Nanobody mutations against a DUF86 domain-containing protein from Methanofastidiosum

Target sequence: MHVKYNYFGDIIYKINILKNSLGILESEGLEVSEFKDELDSIYCEINNSIKTKNYDPHVRNEVLREYISLKRRIFNFMHKQPQII

Starting nanobody, numbered sequentially along the chain: QVQLVESGGGLVQAGGSLRLSCAASGSISSLNTMGWYRQAPGKQRELVATIHLFGFLLYADSVKGRFTISRDNAKNTVYLQMNSLKPEDTAVYYCRHINVGPGGNYDYWGQGTQVTVSS

In silico complex, binder last:
């Protein structure tokens, strides 16, 4: 795994899975537009970082925090089994 | 290319129980969602229960507290335990399997199994 070429790779993979999972929830009639908008904001941050070649570890850590927060809030929205702590 | 085999449907008296099973085989993604939908005569197909990625469970309001969805990941099999059955639960029950990937979702449906609840 090339660290330089995979700076956001793992996060992008996770976000894509979350995006496609939200699509399933939406097809089941759940209102997820707010979560989709937040996900798009995270994509915009990643794309801007790549375009400007801003590979500051704080930017990556912020994107990761936003992903974790979004995933947790989607989970709480569903009122389902909690994540393992 | 996923095949779904449903079983466990039948005729049951109101207040009774049934357990549906759906076994998935073929090209199954490690990230997948499985669940149950139903369609009564003259009605649109509706969600009954789904197991989403990361263990999220979703139930239709009409079945909460009476139906329980579960899965055996080793067998790629999803179950629907249906208790306190009512005539309104009479429908064809369909298994749904979705392979989830970073590039998109691939959706598969079973052939359906009839559940009939007599009063």
């Amino acid at each position: 795994m090339h660290v330089k070429y995979n700076y956001f790779g793992d996060i992008i993979y996770k976000i894509n899975i979350l995006k496609n999972s939200l699509g399933i929830l939406e097809s089941e009639g759940l209102e997820v537009s707010e979560f989709k908008d937040e996900l798009d904001s995270i994509y915009c941050e990643i794309n801007n970082s790549i375009k400007t070649k801003n590979y500051d570890p704080h930017v990556r850590n912020e994107v990761l925090r936003e992903y974790i927060s979004l995933k947790r809030r989607i989970f709480n929205f569903m009122h389902k089994q909690p994540q393992i702590i | 290319q996923v095949q779904l085999v449903e079983s466990g449907g039948g005729l049951v008296q109101a207040g009774g129980s049934l357990r549906l099973s759906c076994a998935a085989s073929g090209s199954i993604s490690s990230l997948n969602t499985m669940g149950w939908y139903r369609q009564a005569p003259g009605k649109q197909r509706e969600l009954v229960a789904t197991i989403h990625l990361f263990g999220f469970l979703l139930y239709a309001d009409s079945v909460k507290g009476r139906f329980t969805i579960s899965r055996d990941n080793a067998k790629n099999t999803v179950y629907l335990q249906m208790n306190s059955l009512k005539p309104e639960d009479t429908a064809v029950y369909y298994c749904r399997h979705i392979n989830v990937g970073p590039g998109g979702n691939y959706d598969y449906w079973g052939q359906g199994t009839q559940v009939t609840v007599s009063s």

None of these binders has been made or tested; every structure and binding effect is a prediction.

Variant 1. The binder's Phe56, in CDR2, lies against the target's Phe75. What happens when the starting design loses this ring, through phenylalanine 56 to alanine? Result: Predicted binding is essentially unchanged, and the starting design remains the current lead. Ala56 touches the target's Met78, while the binder's Phe54 picks up the target's Leu18. These contacts may make up for the missing ring.

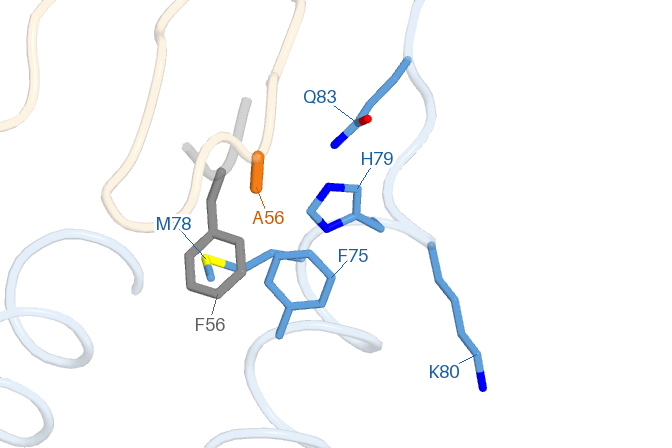
Phenylalanine 56 to alanine near the target's Phe75, Met78 and His79, with the old side chain gray, the new one orange and target residues blue. In every panel, a dashed line is a polar contact in that particular model; the discussion ignores those that don't recur across predictions.

Variant 2. In CDR2, His52 touches the target's Leu25 and hydrogen-bonds to its Glu28; in CDR3, Pro102 rests on the target's Tyr13 and Ile17. How does histidine 52 to glutamate fare together with proline 102 to valine? Result: Predicted affinity decreases, and both mutations are dropped. No reliable binding arrangement emerges. Glutamate might repel Glu28, and valine might loosen a loop that proline stiffens, but their effects cannot be separated.

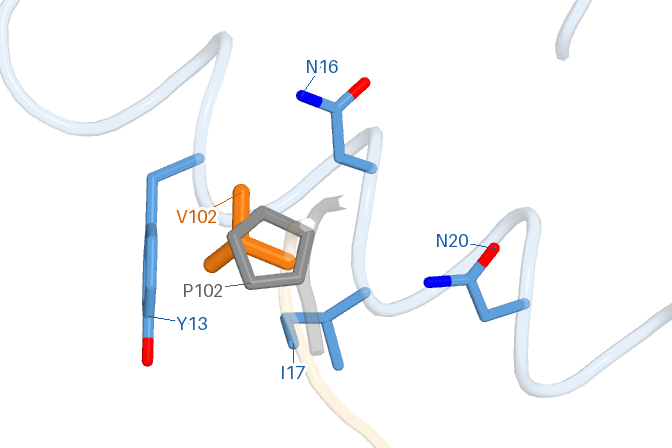
Proline 102 to valine, with the target's Tyr13, Asn16, Ile17 and Asn20.

Variant 3. Thr33, in CDR1, only grazes the target's Ile24. What does a long, positive side chain do here, with threonine 33 to arginine? Result: The variant is expected to be a much weaker binder and is discarded. The prediction cannot place it with confidence, so no contacts explain the loss. There may be too little room for arginine beside the target's helix.

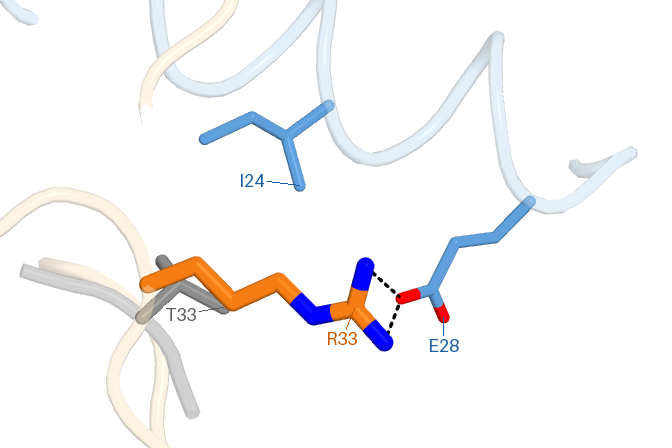
Threonine 33 to arginine, with the target's Ile24 and Glu28.

Variant 4. Leu31, also in CDR1, makes a hydrophobic contact with the target's Ile17. What follows from leucine 31 to histidine? Result: Predicted binding is improved, and this variant becomes the current lead. His31 keeps Ile17 and also reaches the target's Tyr13, one helical turn away. The binder's Leu47, Leu58 and Val100 gain contacts with the target's Ile85, Gln83 and Asn20, respectively. A flat, polar ring probably suits the tyrosine while still covering the isoleucine.

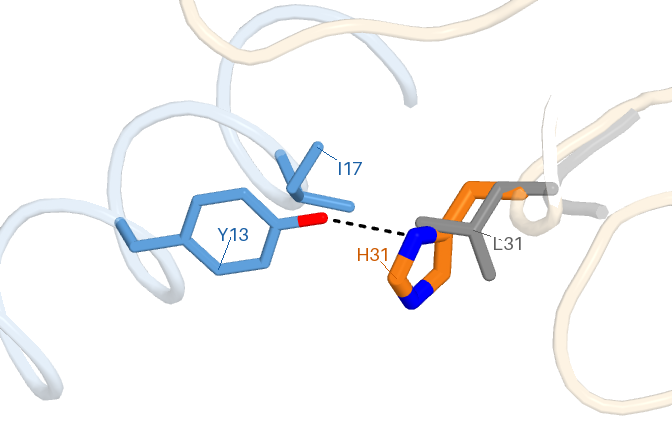
Leucine 31 to histidine, with the target's Tyr13 and Ile17.

Variant 5. Asn105, in CDR3, sits against the target's Asn20 and Ile24 and hydrogen-bonds to the backbone of Asn20. How does the current lead respond to asparagine 105 to methionine? Result: Predicted binding is reduced, so asparagine stays. Met105 touches the same residues, but its side chain cannot donate the hydrogen bond. That loss seems to outweigh new contacts from the binder's Phe54 and Asp61 to the target's Phe75 and Ile84.

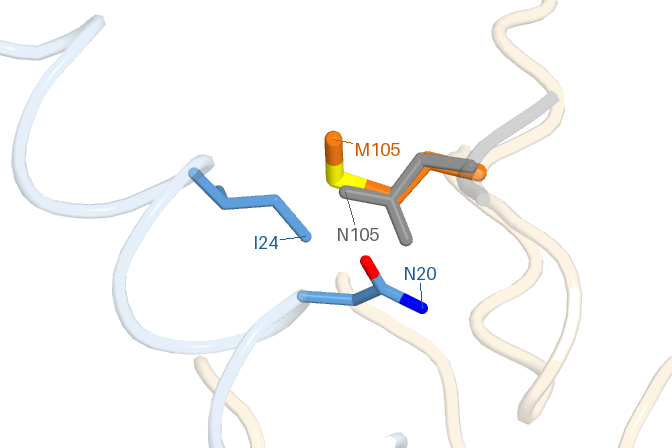
Asparagine 105 to methionine, with the target's Asn20 and Ile24.

Variant 6. Within CDR3, Val100 lies on the target's Ile17 and Asn20, and Gly103 just brushes Asn20. What comes of valine 100 to asparagine plus glycine 103 to asparagine? Result: Predicted affinity decreases sharply, and neither mutation is kept. Asn100 forms a hydrogen bond to the target's Ser21 but gives up valine's contacts, while Asn103 remains peripheral. Uncovering the hydrophobic Ile17 may be costly, though the loop could also miss glycine's flexibility.

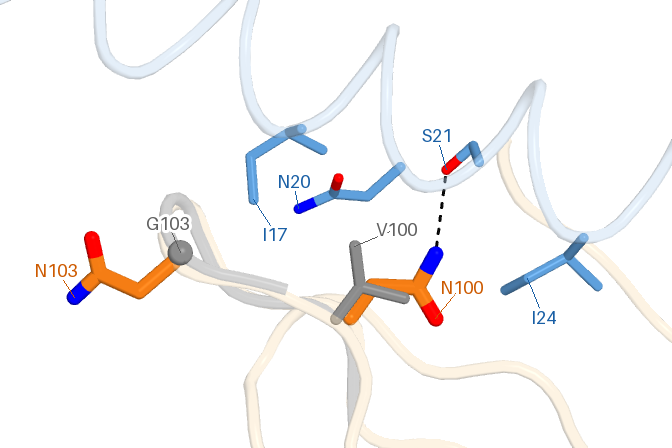
Valine 100 to asparagine and glycine 103 to asparagine, with the target's Ile17, Asn20, Ser21 and Ile24.

Variant 7. In the current lead, the binder's Phe56 contacts the target's Met78 and His79. What is the effect of phenylalanine 56 to glutamate? Result: The variant is far inferior by the score and is set aside. Its position on the target is uncertain. Since alanine was tolerated here, the likelier problem is a negative charge beside the hydrophobic Met78, rather than loss of the ring.

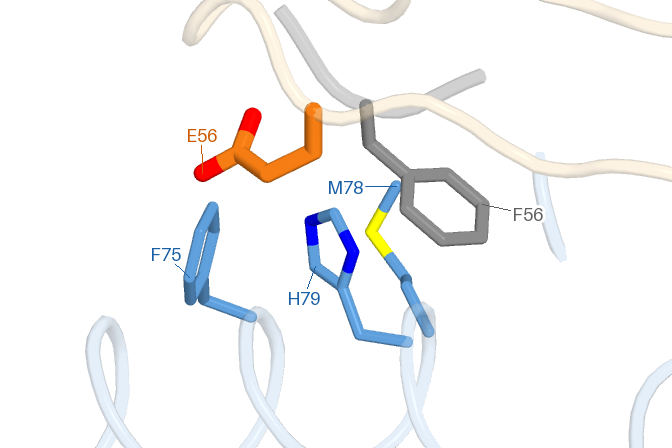
Phenylalanine 56 to glutamate, with the target's Phe75, Met78 and His79.

Variant 8. Gly101, in CDR3, hydrogen-bonds through its backbone to the target's Asn20. What happens when it acquires a large side chain, with glycine 101 to tyrosine? Result: Predicted affinity increases, making this the current lead, with His31 and Tyr101. The backbone bond survives. The neighboring Pro102 adds its own backbone bond to Asn20 and settles against the target's Ile17, although the binder's Val100 leaves Asn20. The tyrosine ring makes no steady target contact, so it may act by shaping the loop.

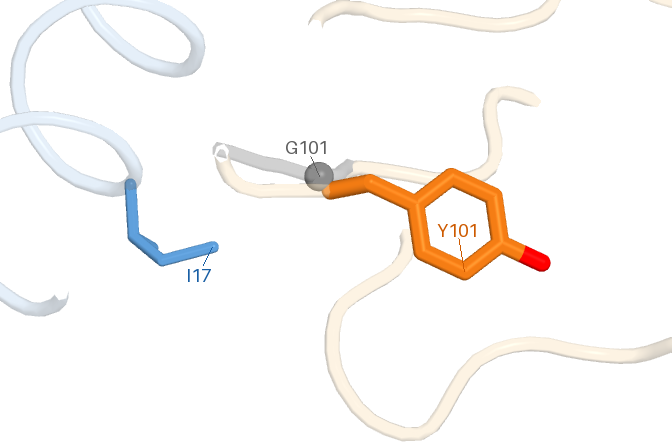
Glycine 101 to tyrosine, with the target's Ile17.

Variant 9. Tyr59, in CDR2, has only a glancing contact with the target's Gln83. Does tyrosine 59 to leucine make a difference? Result: Predicted binding is about the same, and the current lead keeps its tyrosine. Leu59 is just as marginal a neighbor of Gln83, which suggests that this position contributes little to the interface.

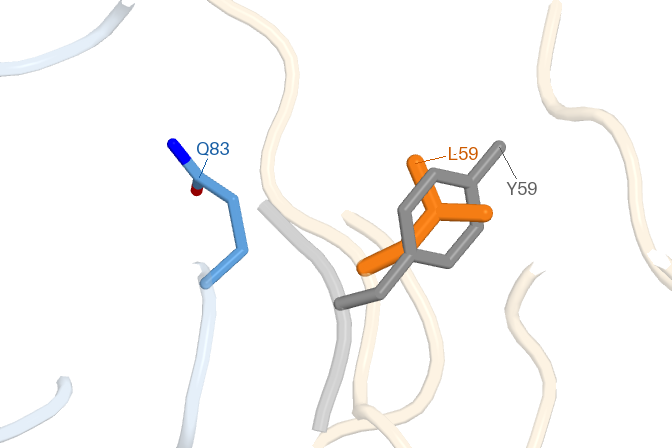
Tyrosine 59 to leucine, with the target's Gln83.

Variant 10. Thr50, in CDR2, hydrogen-bonds to the target's Glu28. How does a positive charge perform here, through threonine 50 to arginine? Result: This is expected to be a weaker binder, so threonine is retained. Arg50 lies against Glu28 and forms a salt bridge with it, but the binder's Phe56 loses the target's Phe75. The bulky arginine may disturb nearby packing by more than the charge pair repays.

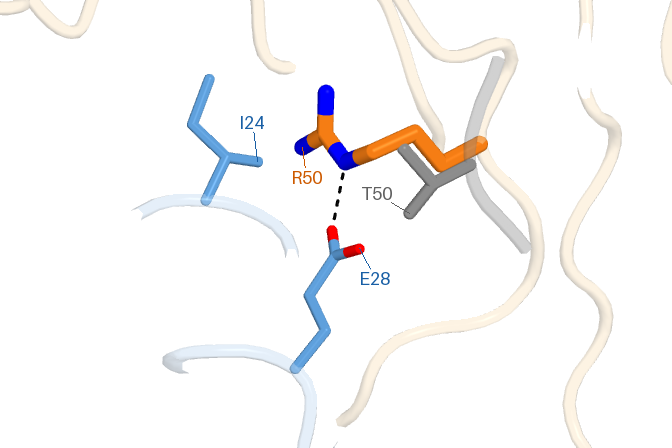
Threonine 50 to arginine, with the target's Ile24 and Glu28.

Variant 11. The binder's Tyr101 meets the target through its backbone bond to Asn20. What does tyrosine 101 to leucine do? Result: Predicted binding is greatly reduced, and tyrosine stays. Leu101 turns to the target's Ile17, and the binder's Val100 takes over the backbone bond. The binder's His31, Phe56 and Lys64 lose the target's Tyr13, Phe75 and Gln83, respectively. Both glycine and tyrosine do better here, so size alone is no explanation; leucine may pull the loop into a less favorable position.

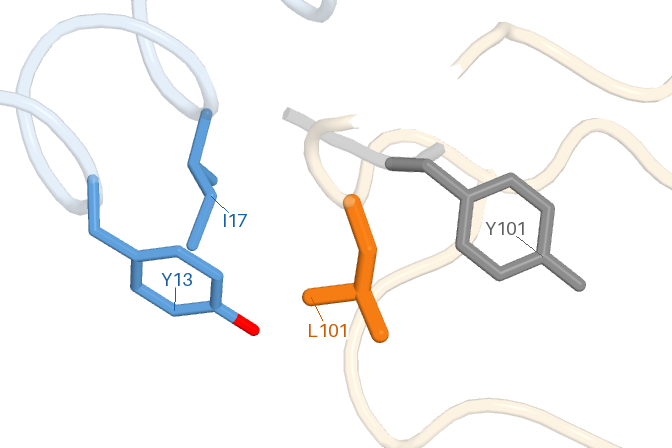
Tyrosine 101 to leucine, with the target's Tyr13 and Ile17.

Variant 12. The binder's Pro102 rests on the target's Tyr13 and Ile17, with a backbone bond to its Asn20. Where does proline 102 to histidine leave the design? Result: Predicted affinity decreases, and the current lead stands. His102 keeps Tyr13 and the bond but trades Ile17 for the target's Asn16. Again the binder's His31, Phe56 and Lys64 lose contacts. Proline's compact, rigid ring probably fits this stretch of helix better.

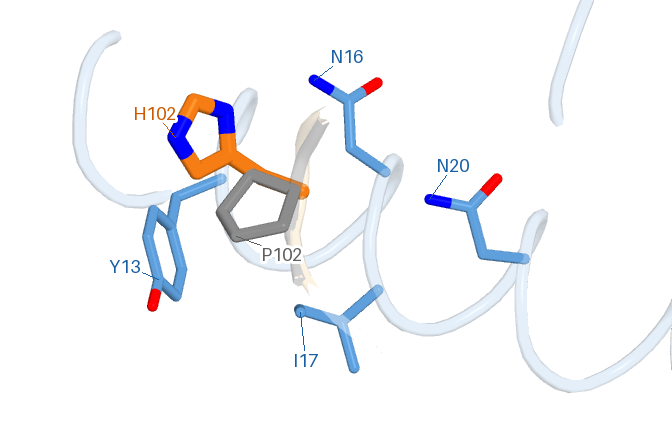
Proline 102 to histidine, with the target's Tyr13, Asn16, Ile17 and Asn20.

Variant 13. In CDR2, Gly55 has no lasting target contact, while Phe56 now touches the target's Phe75, Met78 and His79. What results from glycine 55 to serine with phenylalanine 56 to alanine? Result: The variant is expected to be a stronger binder and becomes the current lead, carrying both mutations alongside His31 and Tyr101. Ser55 skims His79, and Ala56 keeps Met78. The binder's Phe54 moves from the target's Leu18 to Ile74, and His31 gains a hydrogen bond to the target's Tyr13. The binder's Thr50 and His52 lose their bonds to the target's Glu28, which framework Tyr37 now lies against. The pair may let the binder settle differently. Alanine alone was neutral in the starting design, but serine is never tried alone, so the credit remains unassigned.

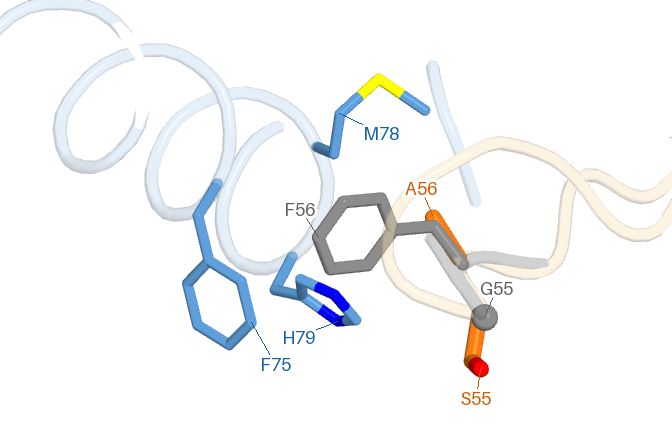
Glycine 55 to serine and phenylalanine 56 to alanine, with the target's Phe75, Met78 and His79.

Variant 14. The binder's His31 touches the target's Tyr13 and Ile17 and hydrogen-bonds to Tyr13; Leu57, in CDR2, makes no consistent contact. How do histidine 31 to arginine and leucine 57 to proline fare together? Result: Predicted binding is severely reduced, and both are rejected. No dependable model of the complex is obtained. Arginine may fit poorly where the ring sat, or proline may distort the CDR2 backbone, or both.

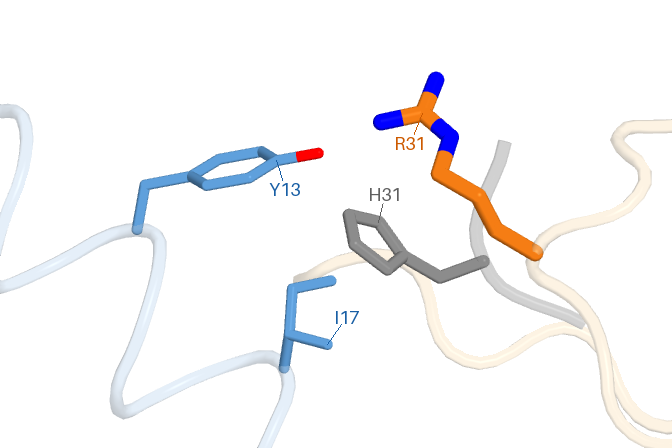
Histidine 31 to arginine, with the variant laid onto the earlier design's pose beside the target's Tyr13 and Ile17.

Variant 15. The binder's Ala56 touches the target's Met78, and Asn105 contacts the target's Asn20 and Ile24, bonding to the Asn20 backbone. What about alanine 56 to tyrosine with asparagine 105 to aspartate? Result: Predicted affinity decreases steeply, so neither is adopted. Tyr56 spreads over the target's Leu25, Leu30, Met78 and Gln81 and bonds to its Pro82 backbone, while Asp105 loses steady contact. The binder also loses His31's bond to Tyr13 and Arg96's salt bridge to the target's Glu28. Aspartate, like methionine, lacks asparagine's hydrogen-bond donor, which may matter, but tyrosine's bulk could share the blame.

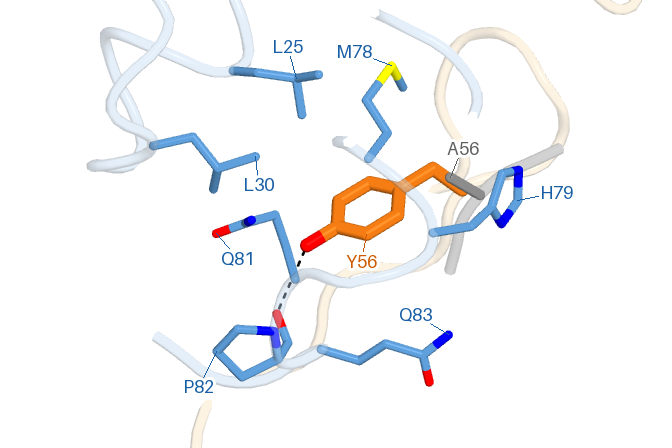
Alanine 56 to tyrosine, with the target's Leu25, Leu30, Met78, Gln81 and Pro82.

Variant 16. The binder's His31 engages the target's Tyr13 and Ile17, and Leu53, in CDR2, lies on the target's Ser21. What follows from histidine 31 to aspartate and leucine 53 to proline? Result: The variant is far inferior by the score, and the current lead is kept. The binder shifts on the target: Asp31 scarcely reaches Ile17, which Pro53 now touches. The binder's His52 gains the target's Ser21 and Ile24, but Tyr37 loses Glu28 and Phe54 loses Ile74. Either a charge beside Ile17 or a reshaped CDR2 could be responsible.

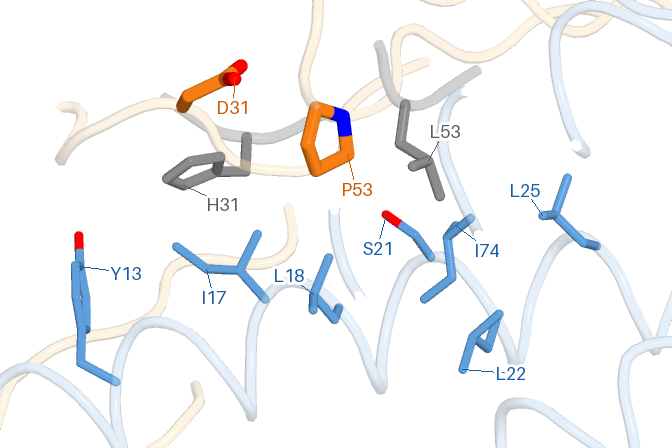
Histidine 31 to aspartate and leucine 53 to proline, with the target's Tyr13, Ile17, Ser21 and Ile74.

The best design overall is variant 13, which differs from the start by His31, Ser55, Ala56 and Tyr101. Its predicted binding is greatly improved, and its modelled interface is moderately confident.

Final sequence: QVQLVESGGGLVQAGGSLRLSCAASGSISSHNTMGWYRQAPGKQRELVATIHLFSALLYADSVKGRFTISRDNAKNTVYLQMNSLKPEDTAVYYCRHINVYPGGNYDYWGQGTQVTVSS

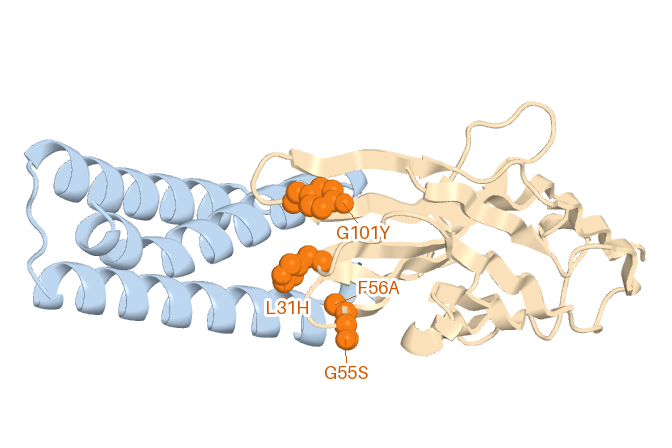
The whole final complex, with the target pale blue, the binder pale orange and the side chains that differ from the start as orange spheres.

What does this target want from a binder? Along the target helix bearing Tyr13, Ile17, Asn20 and Ile24, the predictions favor close hydrophobic cover combined with well-placed hydrogen bonds. On the binder, that means a polar ring at His31, compact nonpolar side chains at Val100 and Pro102, Ile98 against Ile24, and a hydrogen-bond donor at Asn105. Tyrosine is preferred at 101, where its backbone and that of Pro102 hold Asn20.

Further along, the target's Leu25 meets the binder's His52, and its Glu28 is held by Tyr37 and Arg96. The target's Lys71, Ile74 and Phe75 take the aromatic ring of the binder's Phe54. Beside the target's Met78, the predictions favor a small Ala56 paired with Ser55.

They disfavor arginine at binder positions 33 and 50, glutamate at 56, leucine at 101, histidine at 102 and methionine at 105. Charges at 31 or 52, asparagine at 100 and prolines in CDR2 are also suspect, although each is seen only alongside another mutation. A new salt bridge or a larger contact patch does not by itself improve predicted binding when existing contacts are lost.